Student: How does a binder grip a surface where acidic side chains, which favor water, lie among hydrophobic ones? That is the problem at this site on the Cyclic-phosphate processing Receiver domain-containing protein from Paenibacillaceae.

The target sequence is: MYLFMDDYRPCPPGFKLARDADECLLLLHENPISILSLDYDLGPGQPTGKDVAAAIAGKRLYPREIYLHSSSPEGRRAMYELLYANKPEGVTVHNGPIPEERMREIRKGSER

The starting nanobody is: EVQLVESGGGLVQAGGSLGLSCSASGLTFSLNSMGWYRQAPGKQREFVARINSQGYIRYADTVKGRFTISRDNAKNTVYLQMNSLKPEDTAVYYCSSIDLDFNIYWGQGTLVTVSS

Modelled complex:
């Protein structure tokens, strides 16, 4: 399963959407997630992507690949440093969003 | 021990209304995110509604405008008012609680059947 956490953007084809931190962590607990893309800012009164990153690290819920699609440079760095410092072997943490070519590959796979 | 107990499920005709409640014990209710999920036979469990500790509310698109979530922190209870019910709303409805450490707790569920 591929997971996209964002409070307002459309869900990319081939991804499951989580609109807040609670839903994202629920899906991580209950499903094998191979690709995760995190936002930092999830709206007023909400936990942030840093809180999700901390929970992933502390509860050992790492997917195989993590991408970070935040408009906040400070938020993205905070998530990256926390996830990278605690990552297990075989996990890749990318300090940026999913590249467009990768997204096209994922969409083609979901159409088959 | 954390316990979530749903009540209010039953049989109702399409277009009708039904109120669900979930009583919580063994947790700090006012600090937890409370929610409702449902599972129809042969389908995956799906999100219905959530209300966080600050009162922010989120609904699934399929229920928006028909369902209302609310909470009473004094009674450790979360509610789901379901109006304009459709046969597609037939499912077992589960109460959920998520604490500040993102531990997840589930109730045993209450069956809602909407007849046409």
């Amino acid at each position: 399963m591929y997971l996209f956490m964002d409070d307002y953007r459309p869900c990319p084809p081939g991804f499951k959407l989580a609109r807040d931190a609670d839903e994202c962590l629920l899906l991580l607990h209950e499903n094998p997630i191979s690709i995760l893309s995190l936002d930092y800012d999830l709206g007023p009164g909400q936990p942030t992507g840093k809180d999700v990153a901390a929970a992933i690290a502390g509860k050992r819920l790492y997917p195989r690949e993590i991408y970070l699609h935040s408009s906040s440079p400070e938020g993205r760095r905070a998530m990256y440093e926390l996830l990278y410092a605690n990552k297990p072997e075989g996990v890749t943490v990318h300090n940026g969003p999913i590249p467009e070519e990768r997204m096209r590959e994922i969409r083609k796979g979901s159409e088959r | 021990e954390v316990q979530l107990v749903e009540s209010g499920g039953g049989l109702v005709q399409a277009g009708g209304s039904l109120g669900l409640s979930c009583s919580a014990s063994g947790l700090t209710f006012s600090l937890n995110s409370m929610g409702w999920y449902r599972q129809a036979p042969g389908k995956q469990r799906e999100f219905v509604a959530r209300i966080n500790s600050q009162g922010y509310i989120r609904y699934a698109d399929t229920v928006k405008g028909r369902f209302t979530i609310s909470r009473d922190n004094a009674k450790n209870t979360v509610y789901l008012q379901m109006n304009s019910l459709k046969p597609e709303d037939t499912a077992v409805y589960y109460c959920s609680s998520i604490d500040l450490d993102f531990n997840i707790y589930w109730g045993q569920g209450t069956l809602v059947t909407v007849s046409s």

Tutor: It generally has to cover the hydrophobic groups without leaving buried charges unpartnered. Every structure and effect we discuss comes from computer prediction, not measurement. Residues are numbered sequentially along each chain, with no antibody scheme, and all replacements are in the nanobody.

Student: What does Y56F do in CDR2?

Tutor: The starting nanobody has no reliable placement on the target, so Y56 has no assignable partners. The mutant ranks about the same. Removing the hydroxyl leaves the placement just as uncertain, and the parent sequence stays.

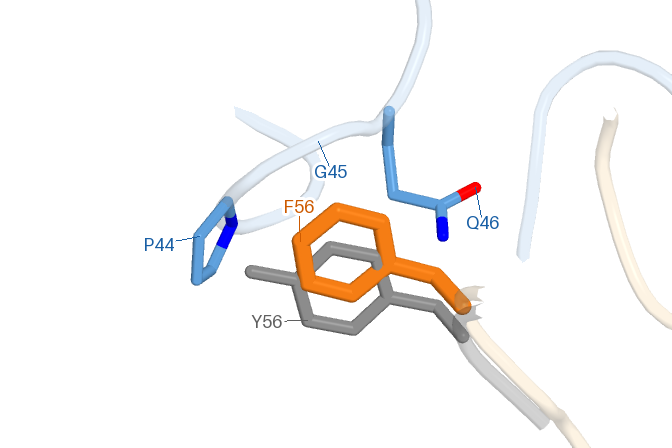
Y56F with target P44, G45 and Q46, showing the old side chain in gray, the new in orange and target residues in blue. Here and below, any dashes link polar atoms that lie close in one sampled model; some don't hold up in repeat predictions, and the text doesn't count them.

Student: And I98L, in CDR3?

Tutor: The contacts of I98 are likewise unknown. This replacement is predicted to diminish binding. Leucine only shifts a branch along the side chain, and with neither complex well defined, the cause is unclear.

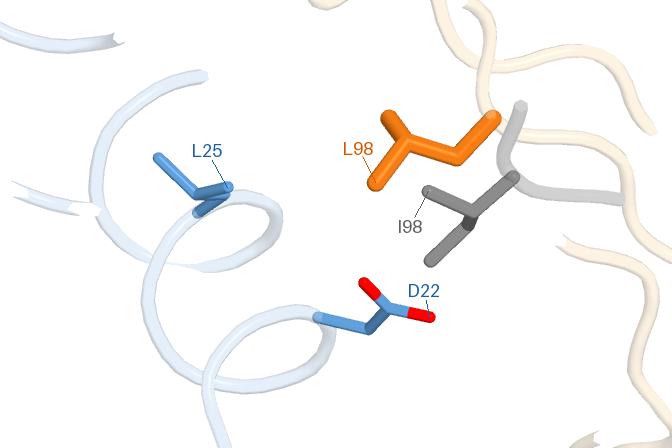
I98L with target D22 and L25.

Student: What about Q54K, in CDR2?

Tutor: Q54 has no dependable contacts either. The mutant ranks better and becomes the parent sequence. The nanobody now takes a definite position, with K54 against target G45. A positive charge may suit this acidic region, although lysine forms no salt bridge.

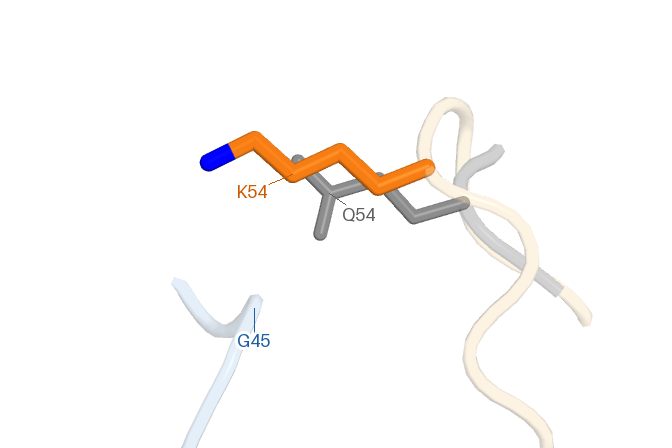
Q54K with target G45.

Student: How does F102W fare in CDR3?

Tutor: F102 rests against target A21, L25, P47, D51 and A55. Predicted binding is essentially unchanged, so phenylalanine stays. Tryptophan adds target D22 and K59 but loses D51, suggesting that this largely hydrophobic patch accepts a bigger ring without rewarding it.

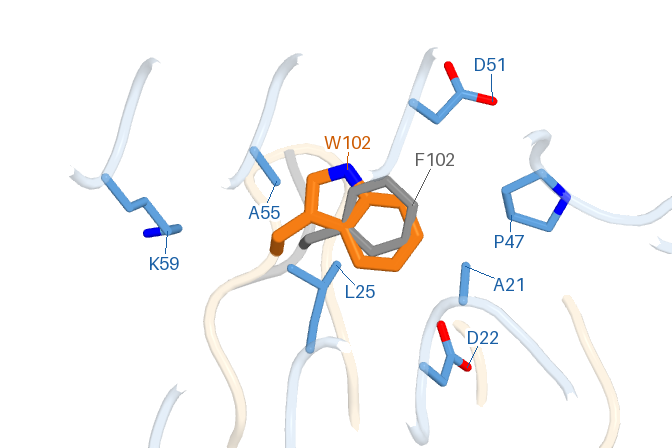
F102W with target A21, D22, L25, P47, D51, A55 and K59.

Student: And next door, D101T?

Tutor: D101 only grazes target K59. The ranking holds level, and the replacement is not kept. T101 hydrogen-bonds to K59 through its backbone, which suggests that side-chain charge matters little here.

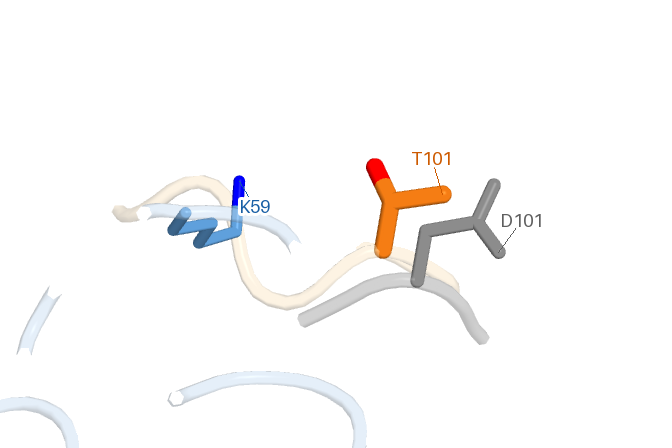
D101T with target K59.

Student: What happens with I104V, also in CDR3?

Tutor: I104 leans on target L26. Valine is predicted to diminish binding, and the complex becomes uncertain. Being one carbon shorter, it probably covers that leucine less well.

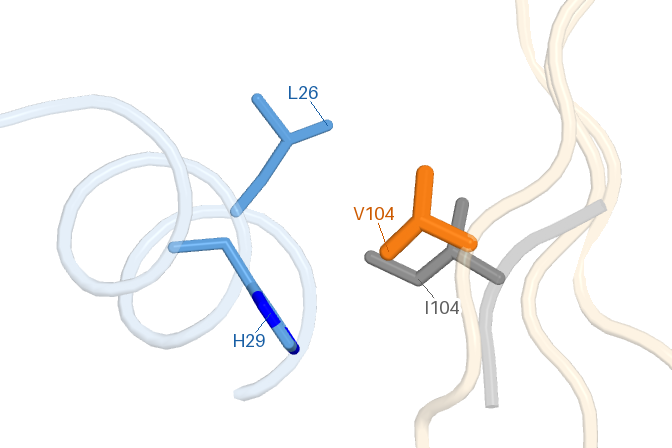
I104V with target L26 and H29.

Student: What about R58K, in CDR2?

Tutor: R58 forms a salt bridge with target D20. The mutant ranks worse and has no trustworthy placement. Lysine retains the charge, so arginine's longer reach or broad, hydrogen-bonding guanidinium group may be what counts.

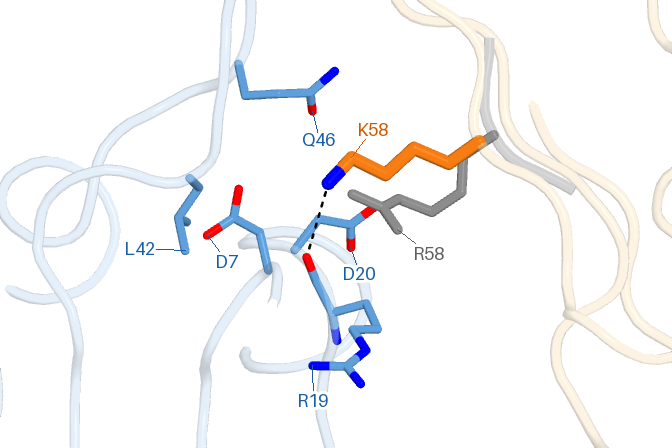
R58K with target D7, R19, D20, L42 and Q46.

Student: And F102K?

Tutor: The parent's ring lies across target A21, L25, P47, D51 and A55. Lysine is predicted to diminish binding, leaving no clear docking arrangement. Since tryptophan is tolerated, the patch seems to favor a broad hydrophobic face over a thin, charged chain.

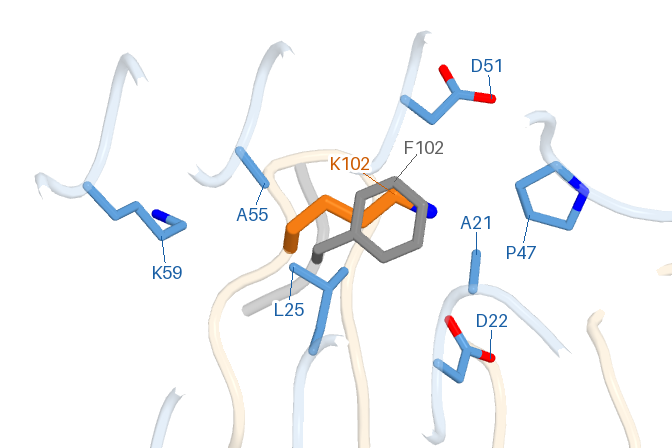
F102K with target A21, D22, L25, P47, D51, A55 and K59.

Student: What does S33K do in CDR1?

Tutor: S33 hydrogen-bonds to target D22. This mutant ranks far worse, and its position on the target is unresolved. An opposite charge is evidently not enough; lysine may be unable to reproduce serine's hydrogen-bond geometry.

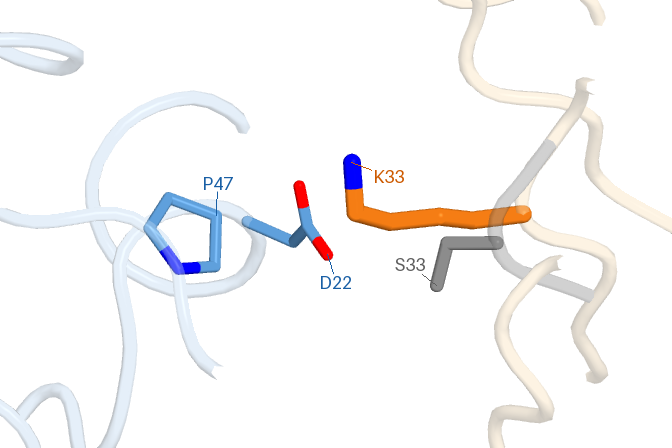
S33K with target D22 and P47.

Student: How about Y56Q?

Tutor: In the current parent sequence, Y56 lies against P44 and G45 in a target loop. Glutamine ranks worse, with no dependable contacts. Aromatic rings often stack well on proline and exposed backbone, so losing the ring is the likely cost.

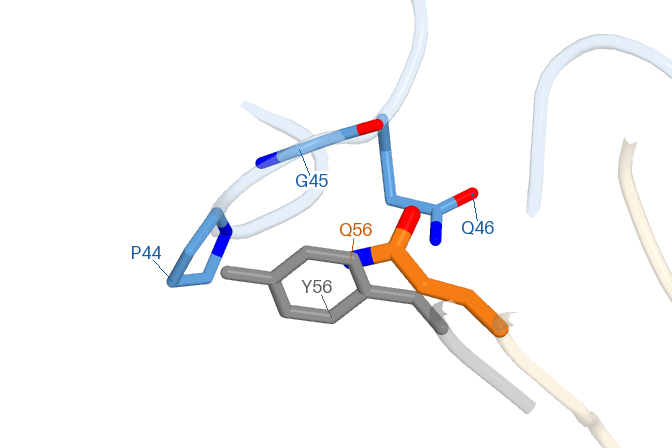
Y56Q with target P44, G45 and Q46.

Student: And N103D, in CDR3?

Tutor: N103 hydrogen-bonds to target K59. The replacement is predicted to boost binding and joins the parent sequence. D103 makes a salt bridge with that lysine, plausibly adding charge attraction with almost no change in shape.

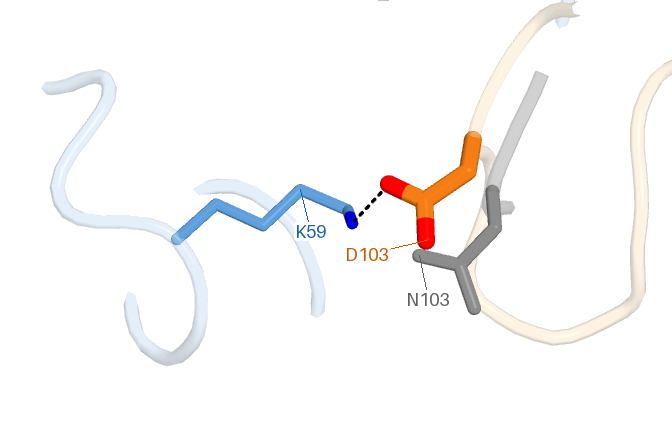
N103D with target K59.

Student: What about K54R?

Tutor: K54 touches target G45. Arginine ranks worse, so lysine stays. R54 still touches G45, so the contacts do not explain the difference, but positive charge alone cannot account for the preference.

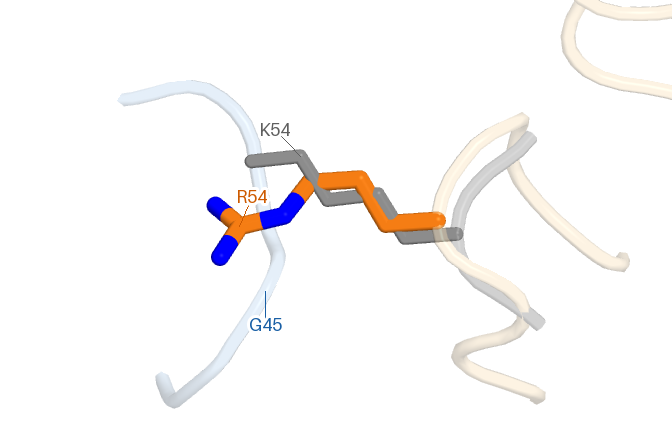
K54R with target G45.

Student: What comes of D103F?

Tutor: D103 pairs with target K59. Phenylalanine is predicted to diminish binding sharply, and the complex loses definition. The ring offers neither asparagine's hydrogen bond nor aspartate's charge, probably depriving the lysine of a polar partner.

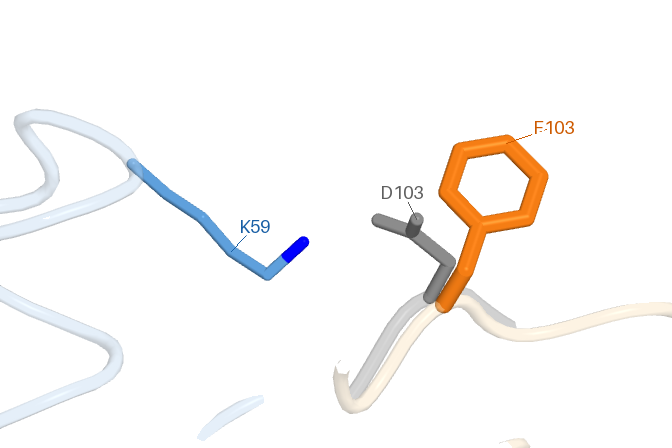
D103F with target K59.

Student: And K54Q, now that D103 is present?

Tutor: This restores the starting residue where lysine meets target G45. The mutant ranks worse, and the placement is uncertain again. Lysine thus outranks glutamine in both backgrounds, perhaps through a combination of charge and slender shape.

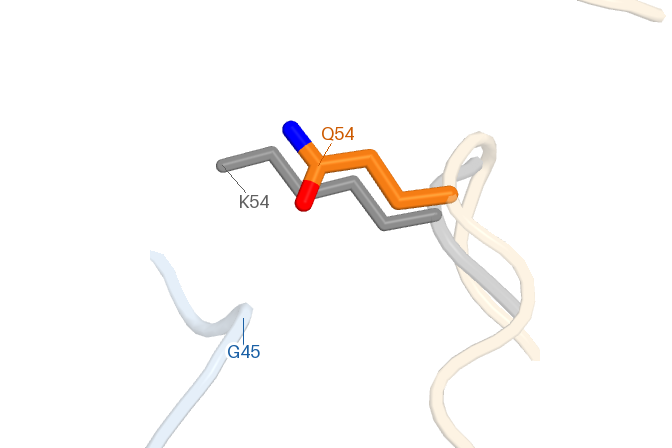
K54Q with target G45.

Student: How does I98F fare?

Tutor: I98 now sits against target D22. Phenylalanine ranks better and is carried forward. It keeps that contact and reaches target L26, while nanobody F102 also gains contact with D22. The ring probably fills space that neither isoleucine nor leucine can span.

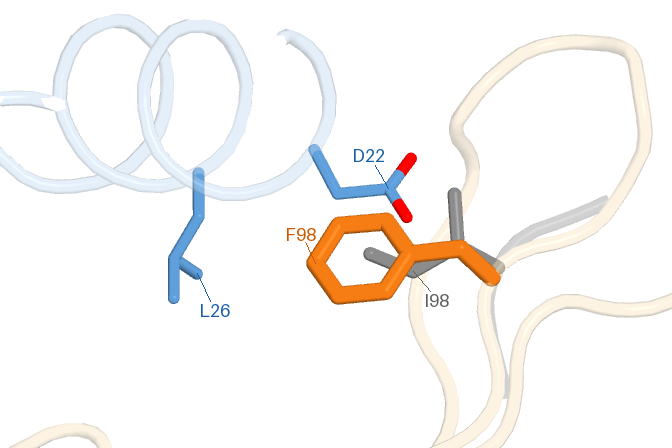
I98F with target D22 and L26.

Student: What about T28I, in CDR1?

Tutor: T28 makes no lasting contact with the target. The ranking hardly moves, and threonine stays. Isoleucine also finds no regular partner, so its extra hydrophobic surface presumably goes unused.

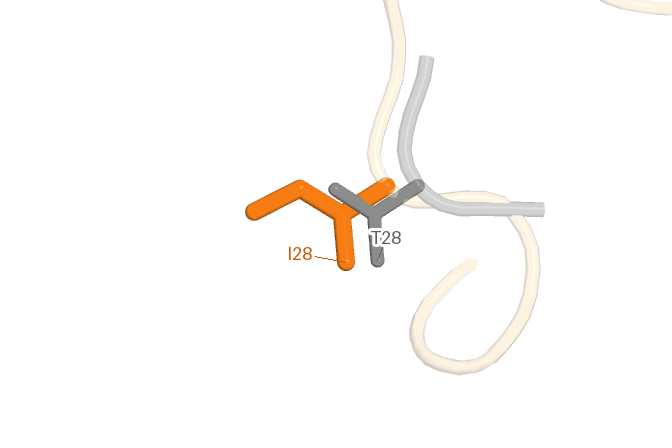
T28I, with no target residue close enough to draw.

Student: And L100P, in CDR3?

Tutor: L100 has no persistent target partner either. Proline is predicted to boost binding and enters the parent sequence. It gains no stable contact, so the interface offers no direct explanation. Its constrained backbone might hold CDR3 in a shape that presents the neighboring side chains well.

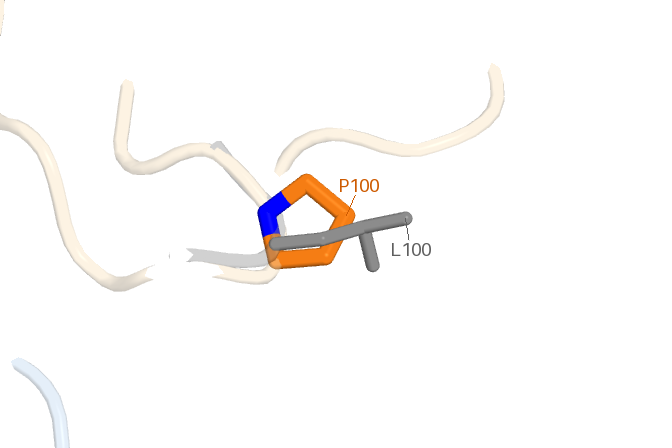
L100P, with no target residue close enough to draw.

Student: What does S33R do?

Tutor: S33 still hydrogen-bonds to target D22. Arginine ranks about the same, and serine is retained. R33 forms a salt bridge with D22 and lies against both it and target P47, but nanobody K54 loses its contact with target G45, so gains and losses may cancel. Guanidinium may engage D22 in a way lysine cannot, though the parent sequence has also changed since S33K.

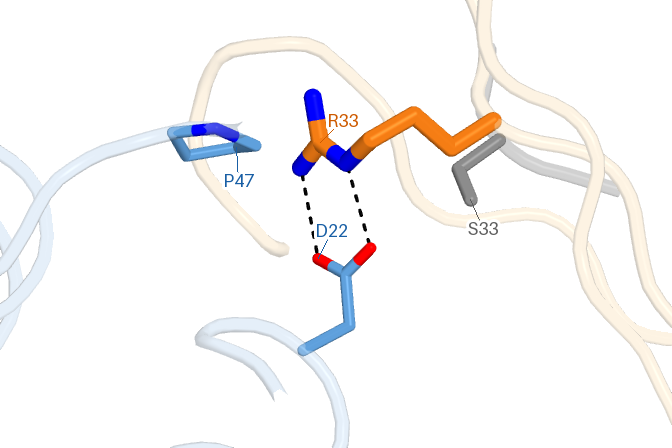
S33R with target D22 and P47.

Student: Which design is best overall?

Tutor: The one carrying Q54K/I98F/L100P/N103D. It ranks far better than the start, and its interface is predicted with confidence.

Its sequence is: EVQLVESGGGLVQAGGSLGLSCSASGLTFSLNSMGWYRQAPGKQREFVARINSKGYIRYADTVKGRFTISRDNAKNTVYLQMNSLKPEDTAVYYCSSFDPDFDIYWGQGTLVTVSS

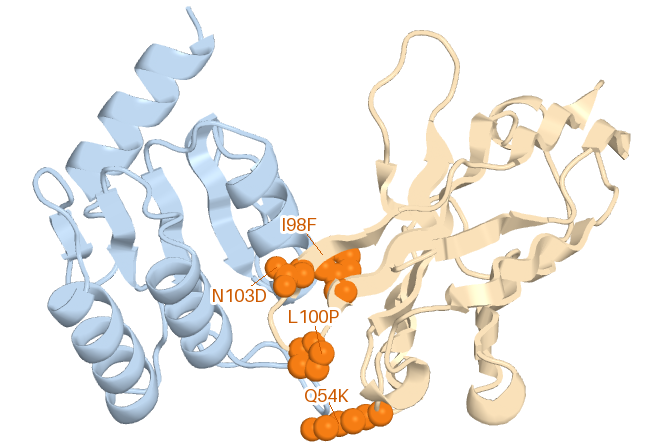
The whole final complex, with the target pale blue, the nanobody pale orange and side chains that differ from the start as orange spheres.

Student: So what does this target want from a binder?

Tutor: The predictions favor a hydrophobic center with well-placed polar partners around it. Nanobody position 102 suits an aromatic ring over target A21, L25, P47 and A55. Target L26 is covered by nanobody F98, I104 and framework Y37 and W106, with phenylalanine preferred at 98 and isoleucine over valine at 104. Nanobody Y56 supplies a ring for target P44 and G45, beside K54 and N52, which hydrogen-bonds to the G45 backbone. Proline is favored at nanobody position 100, possibly for loop shape.

Among the modelled polar contacts, nanobody R50 forms salt bridges with target D20, D22 and E23, and framework R45 with target E30, though neither arginine is tested by replacement. Nanobody S33 hydrogen-bonds to target D22, and R58 ends up resting against target D20. Target K59 favors aspartate at nanobody position 103.

The predictions argue against lysine at nanobody positions 33, 58 and 102, phenylalanine at 103, glutamine at 56 and leucine at 98. At 54, both glutamine and arginine fall short of lysine. Charge appears to help only when the side chain carrying it also fits its place.